# Antibody Fv design against a bacterial DUF2007 domain-containing protein

The binder covers a surface of a bacterial DUF2007 domain-containing protein that is part loop and part helix. The loop near the N terminus presents aromatic and aliphatic side chains flanked by lysines, while the helical part mixes arginines and glutamines with nonpolar residues.

Target sequence: MKIRPPKRLFWFIKEGTEIDLSDKRQLDMYVQQIMSRGITSDVKGLFDIMSKNELLGSFARIKIFLPSEVRKFWEEALGDTH

Starting Fv: VH: QVQLQESGPGLVKPSETLSLTCTVSGGSIMQYNTFWGWIRQPPGKGLEWIGSIYYPVLTNYNPSLKSRVTISVDTSKNQFSLKMNSMTAADTAVYYCARFAEADYGGGHRSKQFYIDYWGQGTLVTVSS VL: QSALTQPPSVSGAPGQRVAISCTGSSANTGDDFNVHWYQQLPRTAPKLLIYGNDKRPSGVPDRFSGSQSGTSASLVITGLQPEDEADYFCQSFDSSEHANVFGTGTKVTVL

In silico complex, binder last:
Amino acid sequence: MKIRPPKRLFWFIKEGTEIDLSDKRQLDMYVQQIMSRGITSDVKGLFDIMSKNELLGSFARIKIFLPSEVRKFWEEALGDTH
Amino acid sequence: QVQLQESGPGLVKPSETLSLTCTVSGGSIMQYNTFWGWIRQPPGKGLEWIGSIYYPVLTNYNPSLKSRVTISVDTSKNQFSLKMNSMTAADTAVYYCARFAEADYGGGHRSKQFYIDYWGQGTLVTVSS
Amino acid sequence: QSALTQPPSVSGAPGQRVAISCTGSSANTGDDFNVHWYQQLPRTAPKLLIYGNDKRPSGVPDRFSGSQSGTSASLVITGLQPEDEADYFCQSFDSSEHANVFGTGTKVTVL
Repeated sequence: MKIRPPKRLFWFIKEGTEIDLSDKRQLDMYVQQIMSRGITSDVKGLFDIMSKNELLGSFARIKIFLPSEVRKFWEEALGDTH
Repeated sequence: QVQLQESGPGLVKPSETLSLTCTVSGGSIMQYNTFWGWIRQPPGKGLEWIGSIYYPVLTNYNPSLKSRVTISVDTSKNQFSLKMNSMTAADTAVYYCARFAEADYGGGHRSKQFYIDYWGQGTLVTVSS
Repeated sequence: QSALTQPPSVSGAPGQRVAISCTGSSANTGDDFNVHWYQQLPRTAPKLLIYGNDKRPSGVPDRFSGSQSGTSASLVITGLQPEDEADYFCQSFDSSEHANVFGTGTKVTVL
């Protein structure tokens, strides 16, 4: 699934650049940007393309690379506190 | 504290491919809002940006070099790499790897520009027959 | 490829003030011109001196300051010291080329 990500999340790429959400690494990158910089509509859009369990799996892979405050917020929001 | 170290050959023959690797310690190449890039400096001359990568695949290249440059990552080794095809004598330079950090301009807007907060030590690459 | 224009050299006696200009064009800088400065001591890698036009990272003395107006930026060194003898490079982003661009470099000589 290829998308053109919003410029406010990916201001550093050329206009018209696509990312491929079927690639797990690119999906994790997209989730990381939304968790660190997304607004409510970006988060809702994630649930249009992935289940809560899939999102938890993505978060488990990336959470160590987030700022600690962002990681703690999402641990609580997703119920992933161990 | 982040440290960057270049590795690769110091001598490359004309028309061959340069391959350099940068090993990152004290941080992760998967760090959000961070780019990893390459800059070169011919002896006695100025700095030229080659390109950068935002993990895993979002690359940006100097337009004058784009046709012969590839930057990639290896997360298992916490490394990123430069390949530059078709080397000539004009490509003789010290090659630096670097970390680009976001410049915050305040408010709800983010800067479109990144500055270099860590540089590698540099490695001289000579292109000679 | 375009570069930001800097004077090739400036000089001053210890204790004096020197200024280094960094000039782009409006086509090369987009809406806002954000300039970063690097100091390169002889035979070493460059290091960050000023970012975001006027911000000093921790450890950079307050005798270094930066400013920007229009398509031009300036690095000022007050109280010039012998250890300030180095090459200085500015850097910005060229939004029309979608590329990072360095200045041509300025050698500072302490007399």

Every verdict on binding comes from a computed assessment of a predicted structure, so neither outcomes nor contacts are measured. Binder residues are marked HC (heavy chain) or LC (light chain), and unmarked residues belong to the target. Numbering is sequential along each chain and follows no antibody scheme. Each variant is built on, and compared with, the incumbent: the best design up to that point.

## HC loops at the helices and the aromatic patch

In variant 1, Y to R at HC position 32 appears highly detrimental to predicted binding. The tyrosine, in CDR-H1, lies against Q32, S36 and P67, and with arginine the complex cannot be modelled reliably. A flexible, charged side chain may be a poor replacement for a flat ring on this uncharged patch. The starting design remains the incumbent.

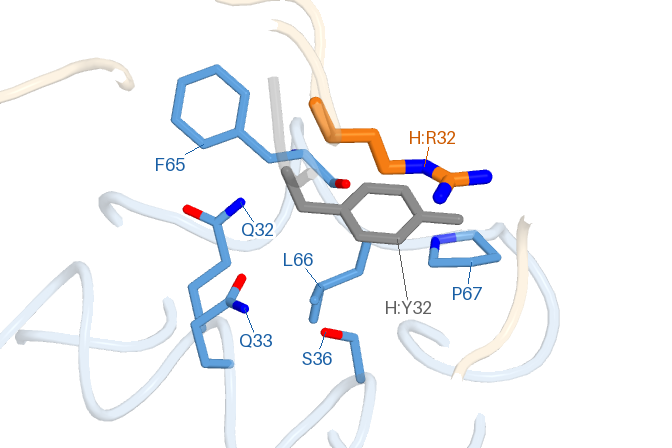
Y to R at HC position 32, with the old side chain in gray, the new one in orange, and target residues including Q32, S36 and P67 in blue. Only one of the repeated predictions is pictured each time, with dashes for its possible hydrogen bonds; only those that persist from model to model count as bonds in the text.

Variant 2 combines S to G at HC position 28 with F to W at HC position 114, and this form is predicted to grip the target far less tightly. In the incumbent, HC S28 touches F65 and HC F114, in CDR-H3, rests on W11. The variant yields no dependable structure. Glycine could loosen CDR-H1, or the larger indole could crowd W11, but the effects cannot be separated. Neither substitution is kept.

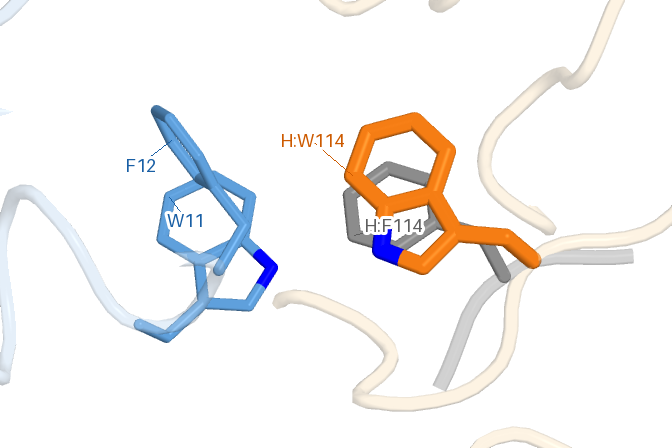
F to W at HC position 114, beside target W11 and F12.

Introduce Y to F at HC position 54 and H to E at LC position 98, as variant 3 does, and what you get is a steep decline in predicted binding. HC Y54, in CDR-H2, sits against F12 and M29 and hydrogen bonds to Q33, while LC H98, in CDR-L3, only grazes F12, I13 and K14. The pair removes a hydroxyl and adds a negative charge, but the modelled placement is too uncertain to show what follows. The incumbent stands.

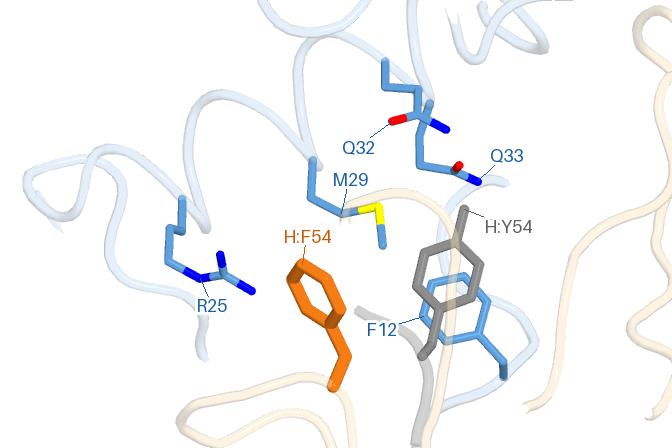
Y to F at HC position 54, with target F12, M29 and Q33.

For variant 4, H to E at LC position 98 alone, the computed binding call is essentially no change. The glutamate forms a salt bridge with K7 and the binder shifts. CDR-H1 gains hydrogen bonds to R25 and D28 but gives up packing on F65 and Q32, so gains and losses plausibly cancel. The substitution is not kept, and by itself it does not account for variant 3.

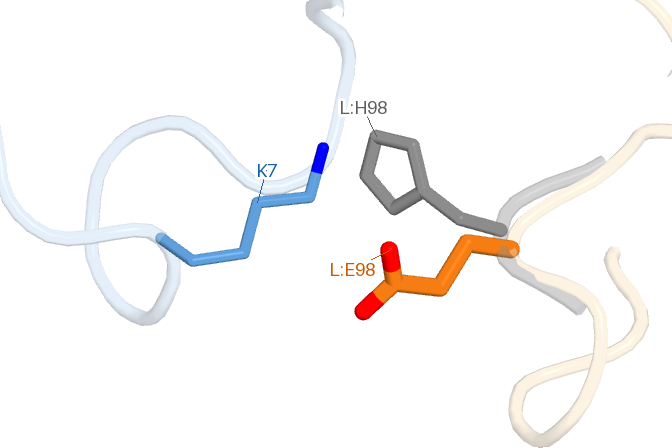
H to E at LC position 98 near target K7, with the old binder laid onto the new pose.

In variant 5, Y to F at HC position 54 together with Q to S at HC position 113 appears beneficial to predicted binding. HC F54 stays on F12 and M29 without the hydrogen bond to Q33. HC S113 brushes W11, where the glutamine has no lasting contact. Elsewhere, HC N60 gains a hydrogen bond to the F12 backbone, and LC F93 settles against W11 and F12.

The smaller serine may let the aromatic loop seat more closely, although neither substitution is tested alone. Since HC F54 also occurs in variant 3, its effect seems to depend on what accompanies it. Both substitutions carry forward in the new incumbent.

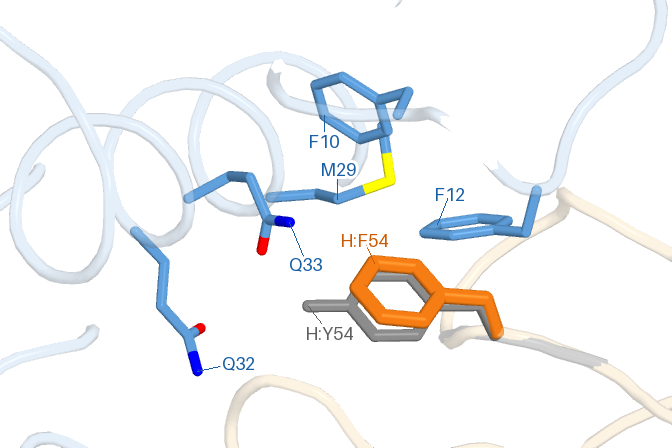
Y to F at HC position 54, among target F10, F12, M29 and Q33.

## The N-terminal loop and the R25 helix

Variant 6, the form with F to S at HC position 35 and H to S at LC position 98, is predicted to grip less tightly. HC F35 leans on F12, whereas the serine makes no steady contact. LC S98 preserves the histidine's hydrogen bonds to K7 and the I13 backbone but loses its packing on F12 and K14. HC F54 also leaves M29. Stripping cover from F12 is a likely cost that new CDR-H1 hydrogen bonds do not repay, and the pair is dropped.

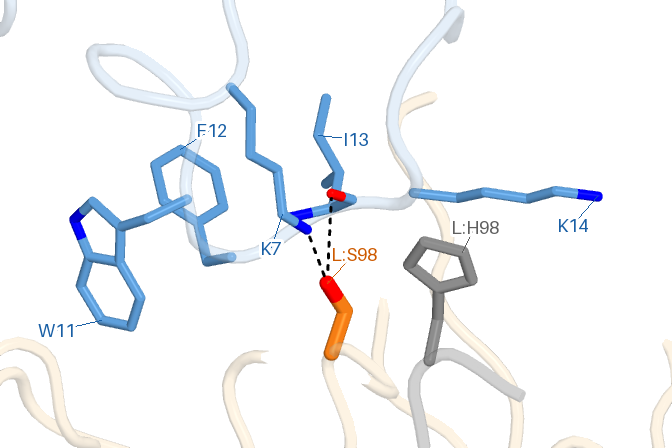
H to S at LC position 98, with target K7, F12, I13 and K14.

Introduce L to E at HC position 58 and R to K at HC position 110, and variant 7 shows a large decline in predicted binding. HC L58 nestles among F10, I13, I19 and M29. In a shifted pose, the glutamate keeps only I13 from that group and turns to K14, hydrogen bonding to its backbone. HC K110 leaves R37, the arginine's like-charged neighbour, and skims K7. Placing a carboxylate in a nonpolar cluster is the likelier cause, though it is not isolated. Neither substitution is kept.

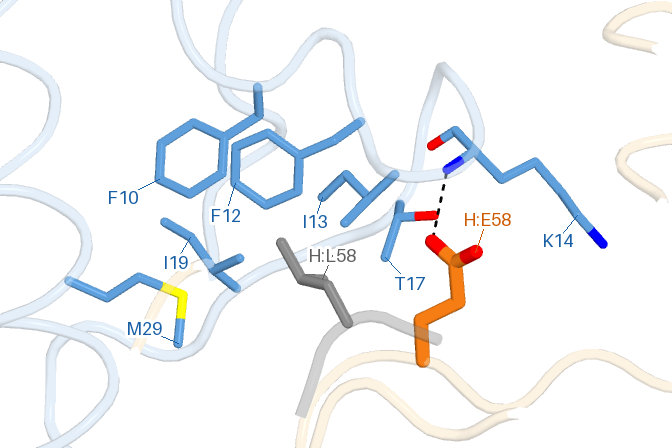
L to E at HC position 58, among target F10, I13, K14, I19 and M29.

The computed binding call for variant 8, P to Y at HC position 56 plus H to E at LC position 98, is a loss. The proline fits against R25, Q26 and M29, while the tyrosine engages only R25, through packing and a hydrogen bond from its own backbone. LC E98 pairs with K7 but lacks the hydrogen bond to the I13 backbone. Because that glutamate is neutral in variant 4, suspicion falls on the bulky tyrosine, although the background differs. The incumbent is unchanged.

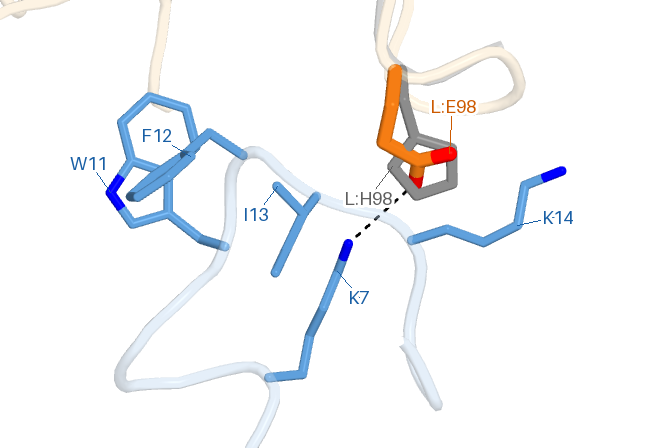
H to E at LC position 98, beside target K7, F12, I13 and K14.

In variant 9, F to M at LC position 93 appears strongly detrimental to predicted binding. The phenyl ring meets both W11 and F12, and methionine holds on to neither. HC P56 and HC V57 also lose touch with Q26. Both side chains are hydrophobic, which suggests that the ring's broad, rigid shape is what matters here. LC F93 stays.

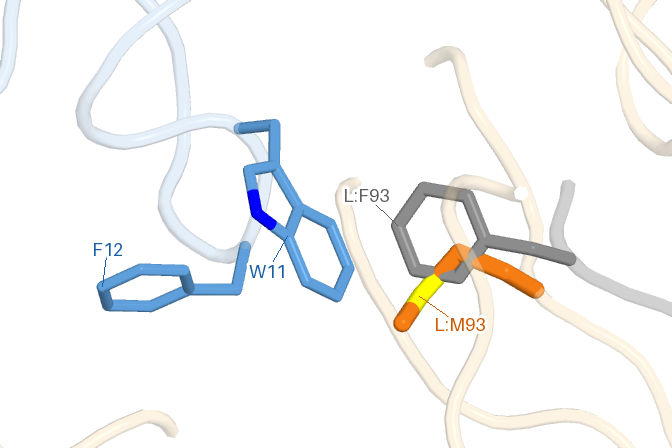
F to M at LC position 93, next to target W11 and F12.

## CDR-H3 and the target's arginines

Variant 10 carries E to D at HC position 102 and R to K at HC position 110, and this form is expected to grip about as tightly as the incumbent. The shorter acid retains the salt bridge with R37. The lysine stays clear of the target, removing both the arginine's packing on R37 and its charge repulsion, while HC Y105 picks up P67. These conservative swaps seem to balance out, and they are not adopted.

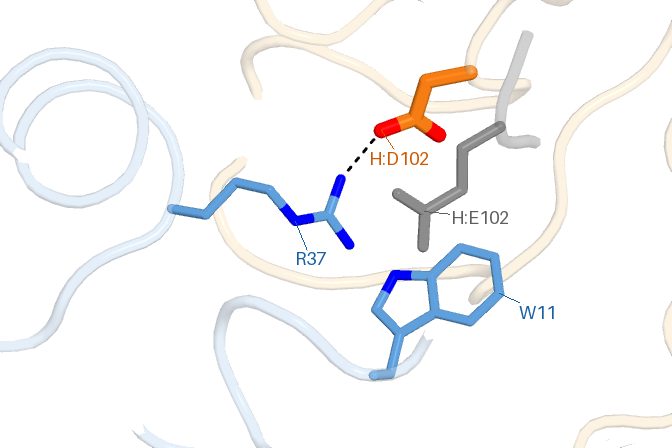
E to D at HC position 102, with target W11 and R37.

Introduce Y to D at HC position 55, in variant 11, and what you get is a sharp decline in modelled binding. The tyrosine only just reaches R25 and M29. The aspartate presses on both, forms a salt bridge with R25 and hydrogen bonds to the Q26 backbone. However, the binder shifts, taking HC M30 off F65, HC Y32 off Q32 and HC P56 off Q26. Attractive local contacts may come at the price of a poorer overall fit, and the tyrosine is retained.

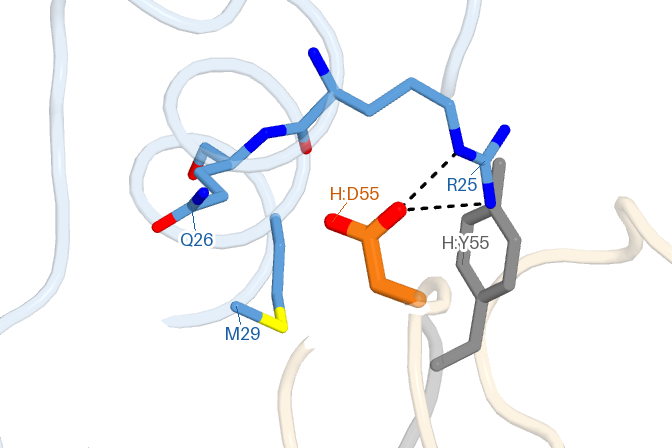
Y to D at HC position 55, beside target R25, Q26 and M29.

The predicted binding call for variant 12, F to M at HC position 114, is a gain. Phenylalanine contacts W11 and F12, and methionine contacts only W11, but HC L58 now reaches F12 and HC Y105 lies against R37. A slimmer, flexible side chain may let its neighbours settle, a reading consistent with the poor result for the tryptophan-containing variant 2. Unlike LC position 93, this site does not seem to need a ring. Variant 12 becomes the incumbent.

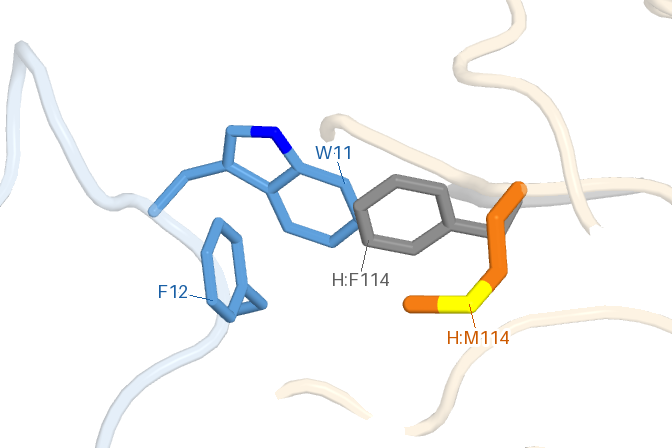
F to M at HC position 114, next to target W11 and F12.

## The tip of CDR-H2

In variant 13, L to Y at HC position 58 with N to G at HC position 60 appears very detrimental to predicted binding. The tyrosine keeps F12 and I13 but loses F10 and M29, and the glycine cannot supply the asparagine's hydrogen bond to the F12 backbone. CDR-L3 also loses packing on F12 and I13. Tyrosine may be too large for the leucine's niche, but either substitution could be responsible. Both are discarded.

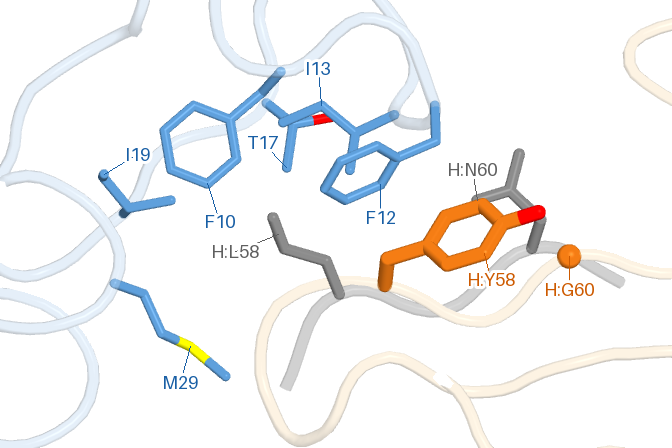
L to Y at HC position 58 and N to G at HC position 60, with target F10, F12, I13 and M29.

Variant 14, the form with L to V at HC position 58, is modelled to grip about as tightly as the incumbent. Valine gives up the leucine's packing and only grazes I13. The hydrogen bond from HC N60 to F12 and the contact of LC F93 with F12 also vanish, so those losses alone are unlikely to explain variants 7 and 13. New hydrogen bonds from the CDR-H1 backbone to Q32 and F65 may compensate. Leucine stays.

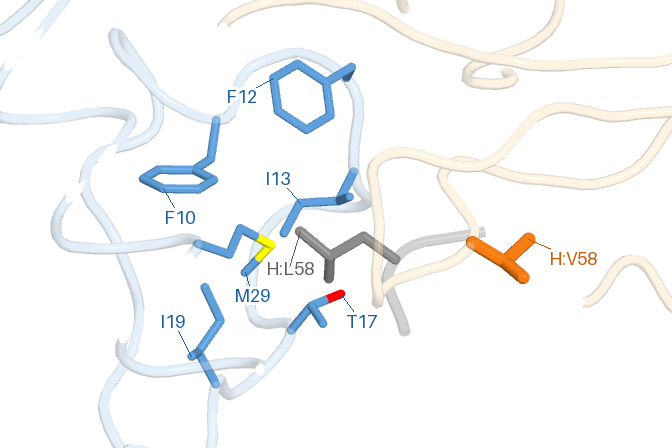
L to V at HC position 58, among target F10, F12, I13 and M29.

Introduce P to G at HC position 56, and variant 15 gives an improvement in predicted binding. The proline's packing on R25, Q26 and M29 gives way to a hydrogen bond from the glycine backbone to R25. HC M30 and HC Y55 close in on R25, and HC Y55 also meets D28. Tyrosine makes a backbone bond to R25 in variant 8 too, so the benefit more plausibly comes from the room and flexibility that glycine gives its neighbours. This variant is the new incumbent.

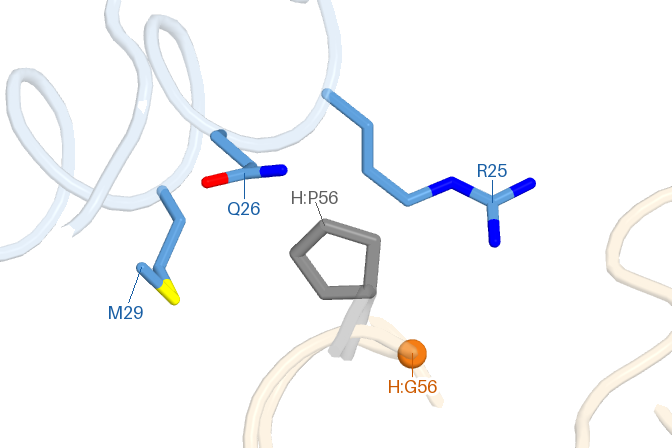
P to G at HC position 56, beside target R25, Q26 and M29.

For variant 16, V to S at HC position 57 plus S to W at HC position 113, the computed binding call is a heavy loss. Valine sits snugly against R25, Q26 and M29, which serine hardly reaches. The tryptophan finds no stable partner, and the hydrogen bonds from HC E102 to W11 and from HC N60 to F12 disappear. Lost nonpolar packing and added bulk near W11 could each contribute. Neither substitution is kept.

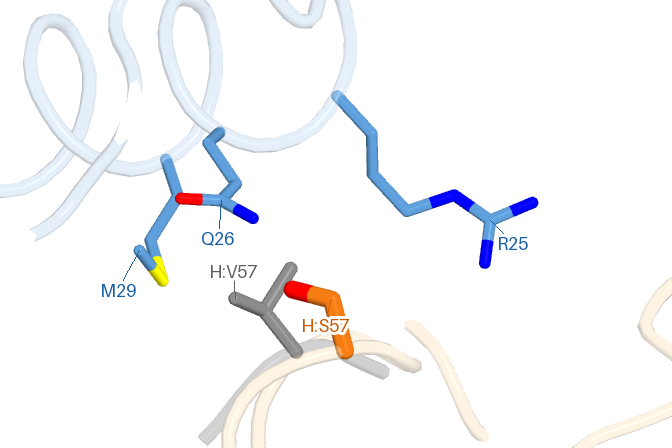
V to S at HC position 57, with target R25, Q26 and M29.

In variant 17, L to I at HC position 58 appears inconsequential for predicted binding. Isoleucine lets go of F10 but maintains contact with F12, I13 and M29. An aliphatic side chain of the same size seems to serve about equally well, and the incumbent holds.

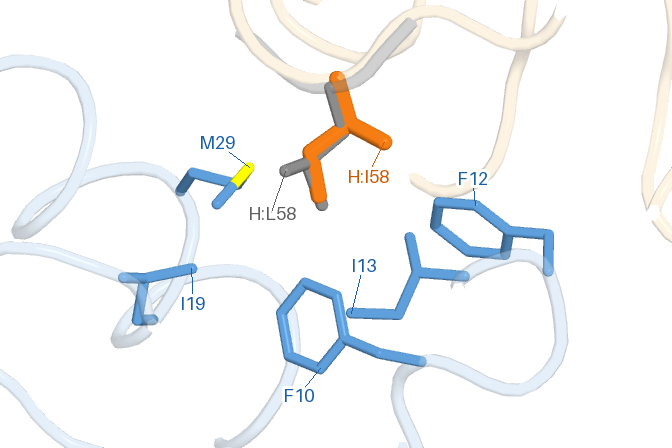
L to I at HC position 58, among target F10, F12, I13 and M29.

## The whole interface

The best design is variant 15, which is predicted to bind far better than the starting Fv and has a confidently modelled interface. Its substitutions are all in the HC: Y to F at position 54, P to G at position 56, Q to S at position 113 and F to M at position 114.

Final Fv: VH: QVQLQESGPGLVKPSETLSLTCTVSGGSIMQYNTFWGWIRQPPGKGLEWIGSIFYGVLTNYNPSLKSRVTISVDTSKNQFSLKMNSMTAADTAVYYCARFAEADYGGGHRSKSMYIDYWGQGTLVTVSS VL: QSALTQPPSVSGAPGQRVAISCTGSSANTGDDFNVHWYQQLPRTAPKLLIYGNDKRPSGVPDRFSGSQSGTSASLVITGLQPEDEADYFCQSFDSSEHANVFGTGTKVTVL

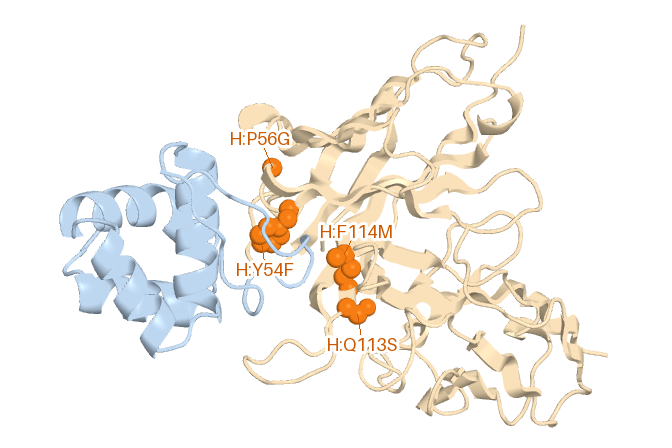
The final complex, with the target in pale blue, the binder in pale orange and the side chains that differ from the start as orange spheres.

The predictions favor a close, largely nonpolar enclosure of W11 and F12. That means an aromatic ring at LC position 93, probably rings at HC positions 35 and 54, and flexible methionine at HC position 114. A small residue at HC position 113 is favored in company with HC F54. Around this core, HC N60, HC E102 and LC H98 supply hydrogen bonds to the target's loop.

Toward the helices, the predictions favor tyrosines at HC positions 32 and 55, glycine at HC position 56 and probably a compact nonpolar residue at HC position 57. HC position 58 accepts leucine, isoleucine or valine. They disfavor arginine at HC position 32 and aspartate at HC position 55. On the weaker evidence of paired substitutions, they also disfavor an acid at HC position 58 and bulkier rings at HC positions 56, 58, 113 and 114. New salt bridges to K7 or R25 bring no predicted gain in any variant that forms them, so preserving the fit around the aromatic loop and M29 looks more useful than adding charge.